A histidine set in a strand, close to a leucine and to loops that carry arginines, marks the site on this bacterial target, a polymerase/histidinol phosphatase N-terminal domain-containing protein. The binder is a helical miniprotein of 68 residues that presents its second and third helices to the site. The structures and binding outcomes described here are all computed, and none has been measured.

The target sequence is: MANVPHPLSEILLGVSSESCPNIMNFHCHTICSDGSLEPELLIAQASQRGLQHIAITDHHSTQAYHPMTEWLARRSNQGLPVPRLWSGLEISCLLKGCLVHVLALGFEVGHRALHTYNQNNSATGGSLQAKAVKEAIHEAGGLAVLAHPARYRVRHELLIDAAAELGFDAGEAWYDYDFQTNWHPTPFICEAIDDQLKGLGLMRTCGTDTHGFDLSGR

The starting binder sequence is: MTEAERARSFAILDELIALARRYAETQYDEDDLKNIVNSHMSDVRKGKFTLADVEDAERAVKFNFGLI

The predicted pose of the binder on its target:
Amino acid sequence: MANVPHPLSEILLGVSSESCPNIMNFHCHTICSDGSLEPELLIAQASQRGLQHIAITDHHSTQAYHPMTEWLARRSNQGLPVPRLWSGLEISCLLKGCLVHVLALGFEVGHRALHTYNQNNSATGGSLQAKAVKEAIHEAGGLAVLAHPARYRVRHELLIDAAAELGFDAGEAWYDYDFQTNWHPTPFICEAIDDQLKGLGLMRTCGTDTHGFDLSGR
Amino acid sequence: MTEAERARSFAILDELIALARRYAETQYDEDDLKNIVNSHMSDVRKGKFTLADVEDAERAVKFNFGLI
């Protein structure tokens, strides 16, 4: 991607501590994995809340995208505002020997390079390695994002450095590590993560990691 | 994989499910680890894995919980 920036890259330039949950949300789940919302209800909620950008990042499944795309087309044909929907996946992998999650954002849905990671289950063997995951995401035209870097037993400083070294594109800077009912980026840790990502030249994302019925929370 | 290696592989994977149940901080973390273990169990049943592949997964899970 050195010659032409990914279209999502321009959007991510605008991500701040104020972006999620009401303007942008790049991390949420449906019943297609371990979330509670039906895809159509999730995207309807996003539209009603006035989100400008959203990605659904079900674990190892893009099944939600078919019904959501149809719903969005109908709403747009009625002249009603809709968010821009970006493709998304959440993929389990190994980084520095630590089990982490990687978000794939903005890839070609159905691309064969991501077939292994789109089977409703985790990959195995060498396909679990973060390098293999990143290469598959890039081959599919997407951005590789380290999810919630402070949620793992290995320190976020080490994981972020490792992700940058492997050629990840971004990290999830704005996240609620306290799992509050009213979602809010956790003070201090999110700012530290944002600063480290900036210093490494990585982009920053945000997301609620919604599993419940309300996109404004976890 | 020999019969002994296959039996050892399943024993390791069963232990990892127990570790996920015991040490995972949230139900989501437990389910994620069980998914990884079950995917490996499926591949062992199909003859796709070596004992070394299973031992690599064991090391990763135990490292994740601070057990090594």
């Amino acid at each position: 991607m050195a010659n032409v920036p990914h279209p999502l890259s321009e959007i991510l330039l605008g991500v701040s501590s104020e972006s999620c949950p009401n303007i942008m949300n790049f991390h949420c789940h449906t019943i297609c994995s371990d979330g509670s919302l039906e895809p159509e209800l999730l995207i309807a909620q996003a539209s009603q809340r006035g989100l400008q950008h959203i990605a659904i990042t079900d674990h190892h499944s893009t099944q939600a995208y078919h019904p959501m795309t149809e719903w969005l087309a109908r709403r747009s044909n009625q002249g009603l505002p809709v968010p821009r929907l970006w493709s998304g996946l959440e993929i389990s992998c190994l980084l520095k020997g630590c089990l982490v999650h990687v978000l794939a954002l903005g890839f070609e849905v159905g691309h064969r390079a991501l077939h292994t990671y789109n089977q409703n289950n985790s990959a195995t063997g060498g396909s679990l390695q973060a390098k293999a995951v990143k290469e598959a995401i890039h081959e599919a035209g997407g951005l590789a994002v380290l999810a919630h870097p402070a949620r793992y037993r290995v320190r976020h400083e080490l994981l972020i450095d490792a992700a940058a070294e492997l050629g990840f594109d971004a990290g999830e800077a704005w996240y609620d590590y306290d799992f509050q009912t009213n979602w809010h980026p956790t003070p201090f840790i999110c700012e530290a993560i944002d600063d480290q990502l900036k210093g490494l030249g990585l982009m920053r994302t945000c997301g609620t990691d919604t599993h419940g019925f309300d996109l404004s929370g976890r | 994989m020999t019969e002994a290696e296959r039996a050892r592989s399943f024993a390791i994977l069963d232990e990892l499910i127990a570790l996920a149940r015991r040490y995972a901080e949230t139900q989501y973390d437990e389910d994620d680890l069980k998914n990884i273990v079950n995917s490996h169990m499926s591949d062992v049943r199909k003859g796709k894995f070596t004992l070394a592949d299973v031992e690599d997964a064991e090391r990763a899970v135990k490292f994740n919980f601070g057990l090594i």

The first candidate changes binder Asn35 to Leu in the second helix, where the asparagine rests against target Asn121 and hydrogen bonds to target Ser122. It ranks far lower than the starting design, which is retained. The calculation cannot place this binder reliably, perhaps because a branched hydrocarbon fits poorly against that polar loop.

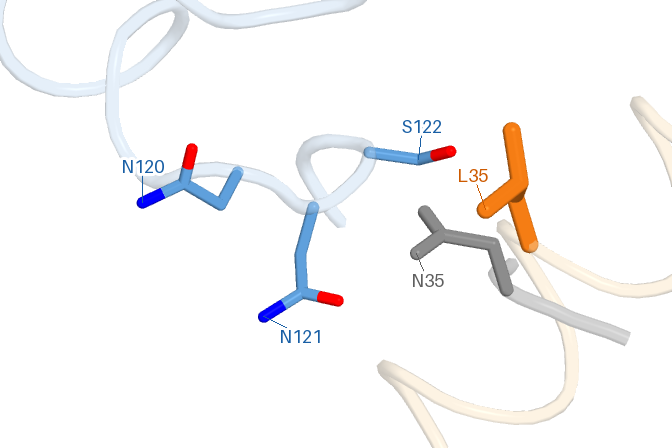
Binder Asn35 to Leu, with the old side chain gray, the new one orange, and target Asn120, Asn121 and Ser122 blue. Here and below, any dashes link polar atoms that lie close in one sampled model; the discussion ignores those that don't recur across predictions.

In the third helix, binder Phe65, which only grazes target Arg153, changes to Leu. Predicted binding is far stronger, and this becomes the best design so far. Leu65 makes no lasting target contact, but neighboring binder Asn64 now hydrogen bonds to the backbone of target Gly97 and Leu99 and lies against Cys98, while binder Asp29 loses its salt bridge to target Arg151. The benefit seems indirect, with the smaller residue letting the helix settle against the strand.

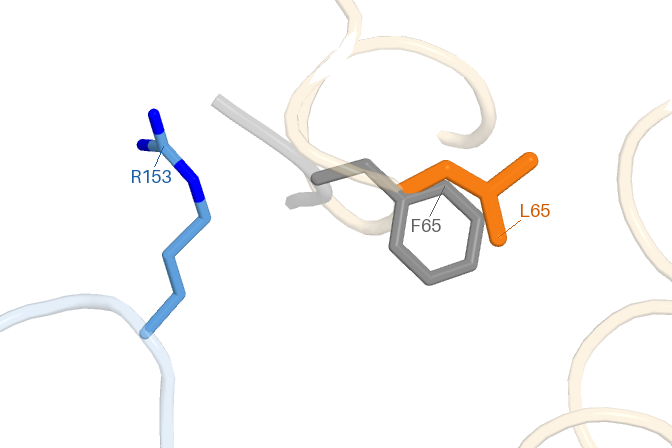
Binder Phe65 to Leu, shown with target Arg153.

The next candidate changes binder Asn64, with those backbone hydrogen bonds, to Leu. The calculation strongly disfavors it and finds no dependable binding arrangement. Leucine is similar in size but lacks the amide, which suggests that the position needs polar bonding.

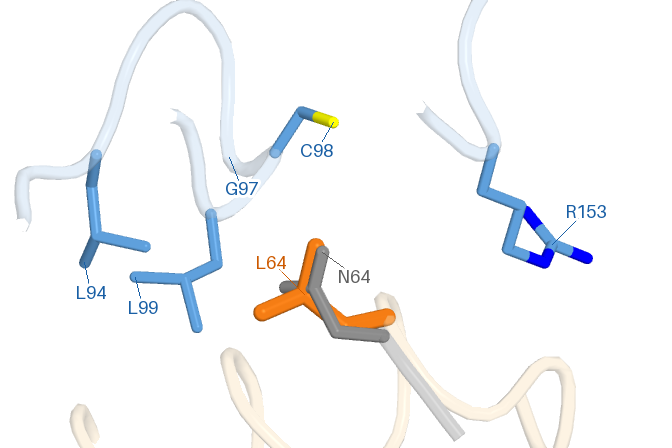
Binder Asn64 to Leu, overlaid on the earlier pose near target Gly97, Cys98 and Leu99.

Binder Phe63 lies against target Gly97, Cys98 and Val154, with its backbone bonded to Arg153. Changing Phe63 to Trp gives higher predicted affinity, and the change is kept. Tryptophan preserves these contacts and also packs against target Arg153, although binder Ala60 leaves target Leu94. The broader ring probably covers this patch better, and aromatic faces pair well with arginine.

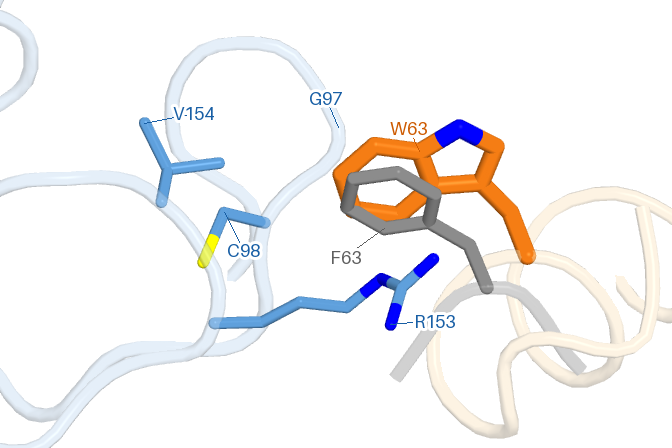
Binder Phe63 to Trp among target Gly97, Cys98, Arg153 and Val154.

Two binder changes come together, Tyr28 to Glu and Phe49 to Val. The tyrosine, in the second helix, brushes target Asp34 and Arg151, and the phenylalanine, in a loop, covers target Thr124 and Gly125. This candidate ranks higher, so both changes join Leu65 and Trp63 in the best design so far. Glu28 forms salt bridges with target Arg151 and Arg218, whereas Val49 scarcely reaches Thr124. Binder Asp53 and Ala60 also gain contact with target Gly125 and Leu94, respectively. Charge pairing is a plausible cause, but neither change is tested alone.

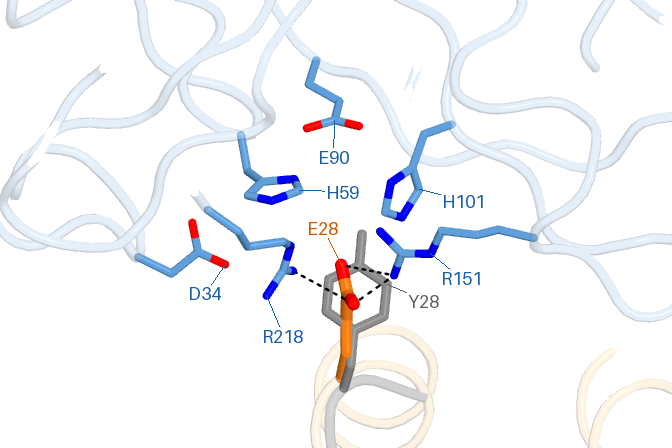
Binder Tyr28 to Glu near target Asp34, Arg151 and Arg218.

Binder Asn64, still bonded to the backbone of target Gly97 and Leu99, next changes to Thr. Predicted binding is weaker. Threonine only skims target Leu99 and Arg153; although polar, it is probably too short to reproduce the amide's bonds.

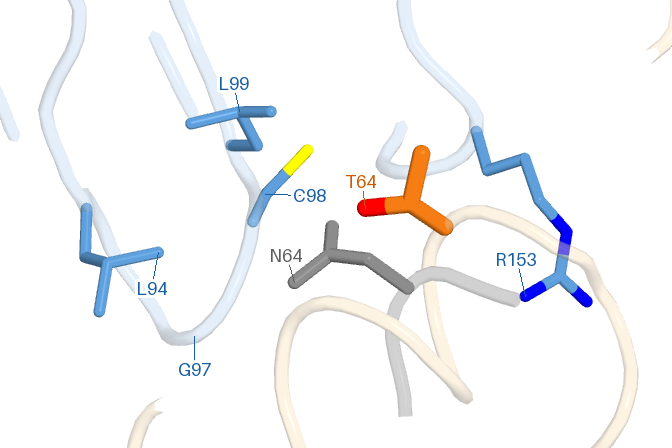
Binder Asn64 to Thr beside target Gly97, Cys98, Leu99 and Arg153.

Another candidate changes binder Asn35, by now in only faint contact with target Ser122, to Gly. The ranking is essentially unchanged, and asparagine stays. Glycine makes the same faint contact. The side chain appears dispensable here, so the earlier leucine result may reflect awkward bulk more than lost bonds.

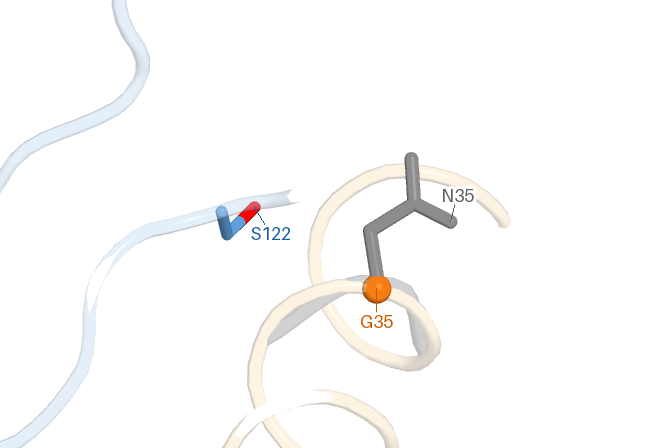
Binder Asn35 to Gly beside target Ser122.

Binder His40 to Thr is paired with Asn64 to Phe. The histidine lies on target Thr124 and bonds to the backbone of Gly125, while the asparagine bonds to target Gly97 and Leu99. Predicted affinity is far lower. Thr40 hardly reaches target Thr124, and Phe64 touches Leu99 and bonds through its backbone to Arg153. Both positions lose their hydrogen bonds to the target backbone, a likely cost that cannot be apportioned between them.

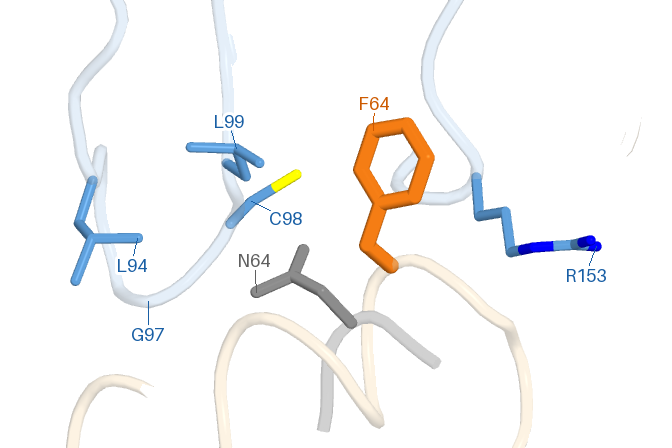
Binder Asn64 to Phe near target Gly97, Leu99 and Arg153.

Binder Asp32 to Asn accompanies Trp63 to Lys. The aspartate, in the second helix, hydrogen bonds to target Ser92 and His101, and the tryptophan covers the patch around target Val154. The pair ranks lower. Both new residues make only glancing contacts. The neutral amide may be a poorer partner for the histidine, and lysine brings positive charge near target Arg153; either could be responsible.

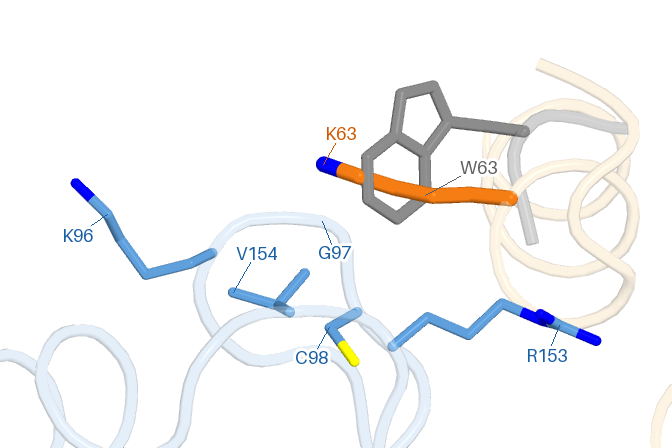
Binder Trp63 to Lys among target Lys96, Gly97, Arg153 and Val154.

The same binder Asp32 changes to Tyr, together with Ser39 to Gln, whose serine bonds to the backbone of target Ser122. The calculation disfavors this combination. Tyr32 leans on target His101 without the former hydrogen bonds, and Gln39 bonds to target Asn121 instead. Both replacements may be too long for the original polar contacts.

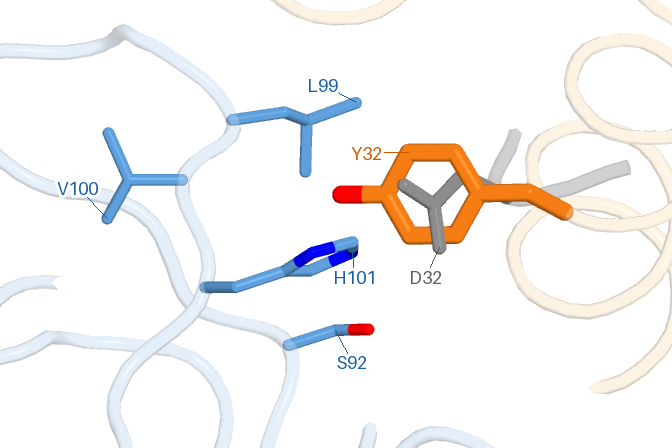
Binder Asp32 to Tyr near target Ser92, Leu99 and His101.

Binder Val49 lightly touches target Thr124, and binder Asp53, in the third helix, rests on target Gly125. With Val49 to Ile and Asp53 to Pro, predicted binding is far weaker, and no reliable placement emerges. Helix disruption by proline is a reasonable suspicion, though the pairing leaves it unproven.

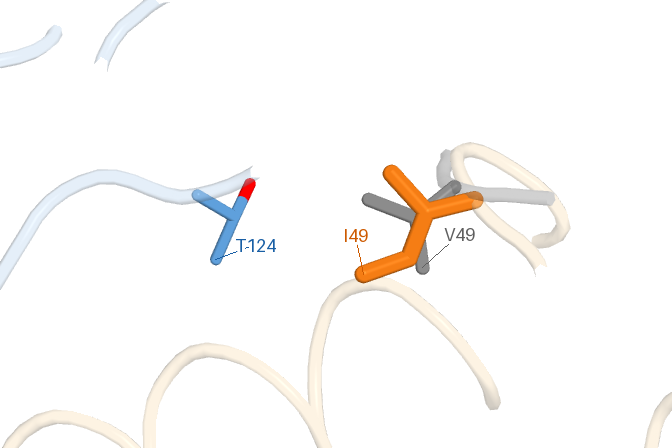
Binder Val49 to Ile, overlaid on the earlier pose beside target Thr124.

A further candidate combines binder Asp32 to Thr, at the contact with target Ser92 and His101, and Ile36 to Asn, where isoleucine meets target Leu128. It ranks far lower. Thr32 keeps a bond to Ser92 but not His101, Asn36 makes only slight contacts, and the binder shifts, losing the salt bridges of its Glu28. Removing a carboxylate and a hydrophobic contact together probably unseats the second helix.

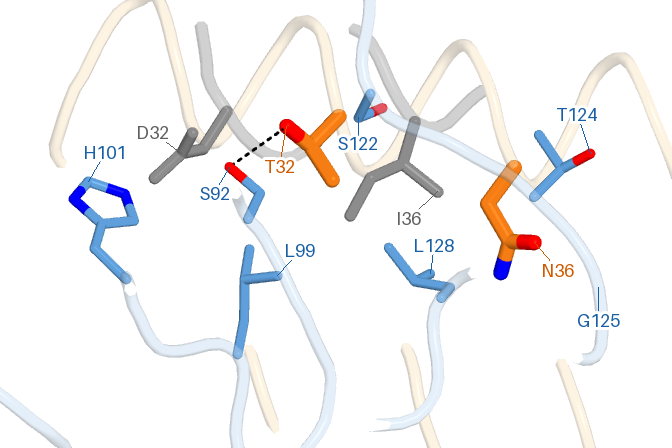
Binder Asp32 to Thr and Ile36 to Asn, with target Ser92, Leu99, His101 and Leu128.

In the binder's loops, Val49 to Ala comes with Gly66 to Trp; the old residues just reach target Thr124 and Arg153, respectively. Predicted affinity is lower. Ala49 has no persistent partner, Trp66 lies against Arg153, and binder Ile36 moves from target Leu128 to Leu99. These contacts do not clearly explain the decline.

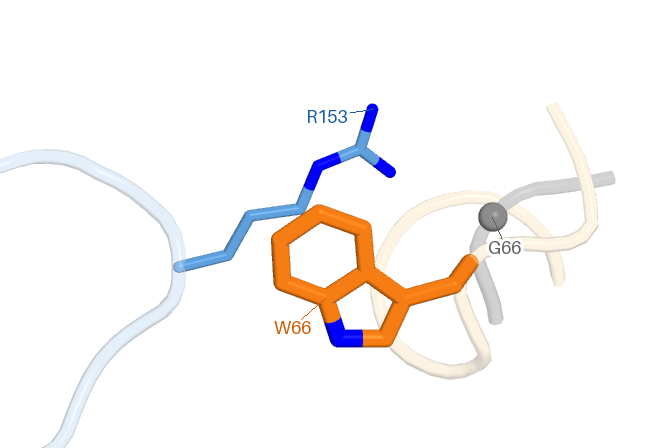
Binder Gly66 to Trp beside target Arg153.

Binder Ala60, which sits against target Leu94, changes to Ser. Predicted binding is about the same, and alanine is retained. Serine keeps the contact, suggesting that either small side chain fits.

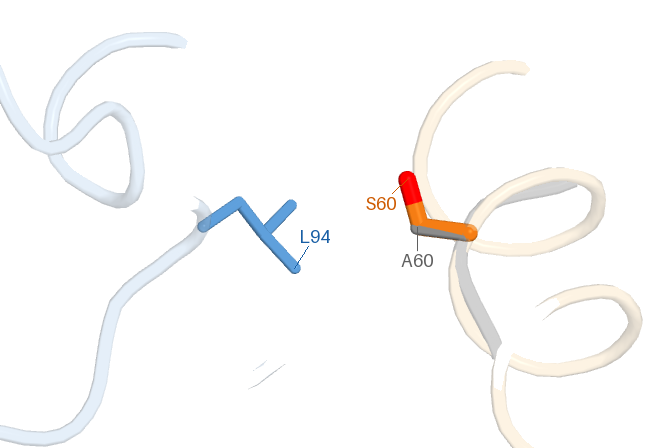
Binder Ala60 to Ser beside target Leu94.

In the second helix, binder Leu33 packs against target Leu99. Changing Leu33 to Ile is disfavored by the calculation. Isoleucine holds no stable contact, and binder Asp32 also parts from Leu99. Shape seems to matter, since branching nearer the backbone may keep an equally hydrophobic residue from reaching its partner.

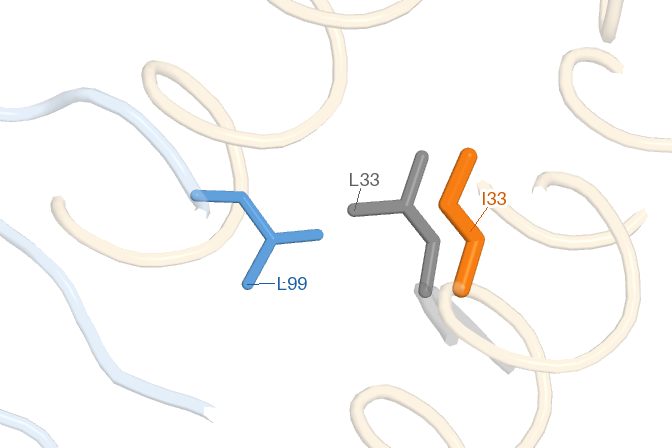
Binder Leu33 to Ile near target Leu99.

Farther along that helix, binder Asp43, which touches and hydrogen bonds to target Thr124, changes to Asn. The candidate ranks about level, so aspartate remains. Asparagine makes the same contacts, implying that this bond does not require a charge.

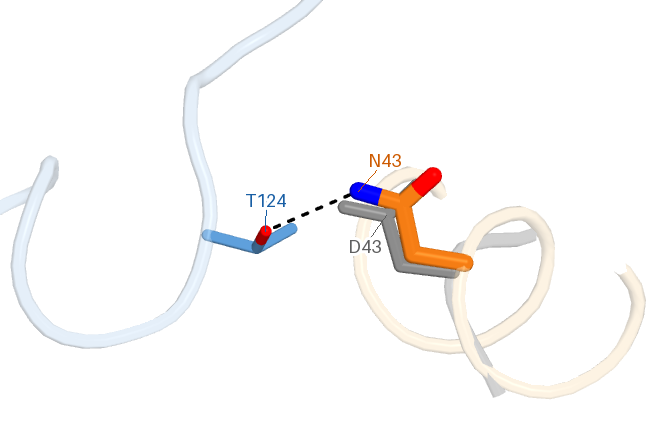
Binder Asp43 to Asn beside target Thr124.

Binder Trp63, spread over target Gly97, Cys98, Arg153 and Val154, now changes to Asn. Predicted binding is weaker. Asparagine merely brushes Arg153 and Val154, and binder Asp32 and Leu33 lose contact with target Leu99. As the phenylalanine comparison also suggests, this patch appears to reward a broad ring.

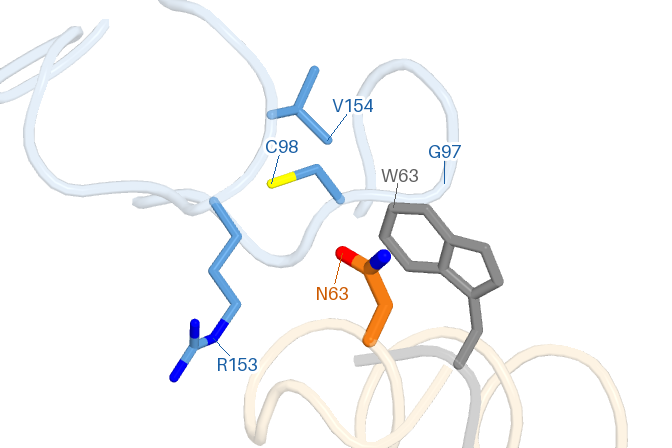
Binder Trp63 to Asn among target Gly97, Cys98, Arg153 and Val154.

Binder Ser39, bonded to the backbone of target Ser122, changes to Ile. The calculation strongly disfavors this candidate. Isoleucine presses on target Asn121 and Thr124 without that bond, and binder Asp32 loses its bond to target Ser92. The added bulk probably pushes the second helix out of position.

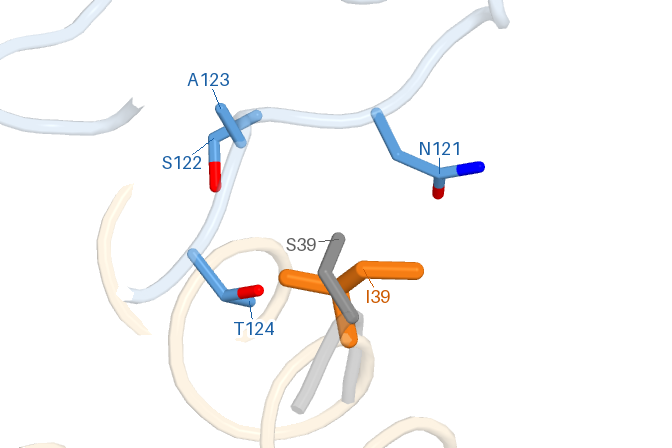
Binder Ser39 to Ile beside target Asn121, Ser122, Ala123 and Thr124.

The best design overall carries Tyr28 to Glu, Phe49 to Val, Phe63 to Trp and Phe65 to Leu. It ranks far higher than the start, and its interface is predicted with confidence.

Its sequence is: MTEAERARSFAILDELIALARRYAETQEDEDDLKNIVNSHMSDVRKGKVTLADVEDAERAVKWNLGLI

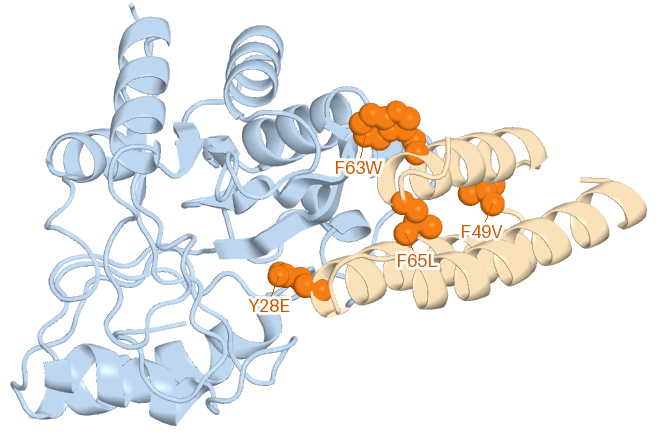
The whole final complex, with the target pale blue, the binder pale orange, and side chains that differ from the start as orange spheres.

On the binder's second helix, the predictions favor short polar side chains at Asp32, facing target Ser92 and His101, and at Ser39, facing the backbone of target Ser122. Between them, binder Leu33 and Ile36 supply hydrophobic contact with target Leu99 and Leu128. Binder Glu28 pairs with target Arg151 and Arg218, and binder His40 and Asp43 engage the loop around target Thr124. Evidence for binder positions 28, 32, 36 and 40 comes only from paired changes.

On the third helix, the predictions favor a large aromatic at position 63, asparagine at 64 to bond with the target backbone, and leucine over phenylalanine at 65. They tolerate glycine at binder position 35, asparagine at 43 and serine at 60. They argue against bulky hydrophobic residues at 35 and 39, isoleucine at 33, loss of the ring at 63 or the amide at 64, and, less certainly, proline within the third helix.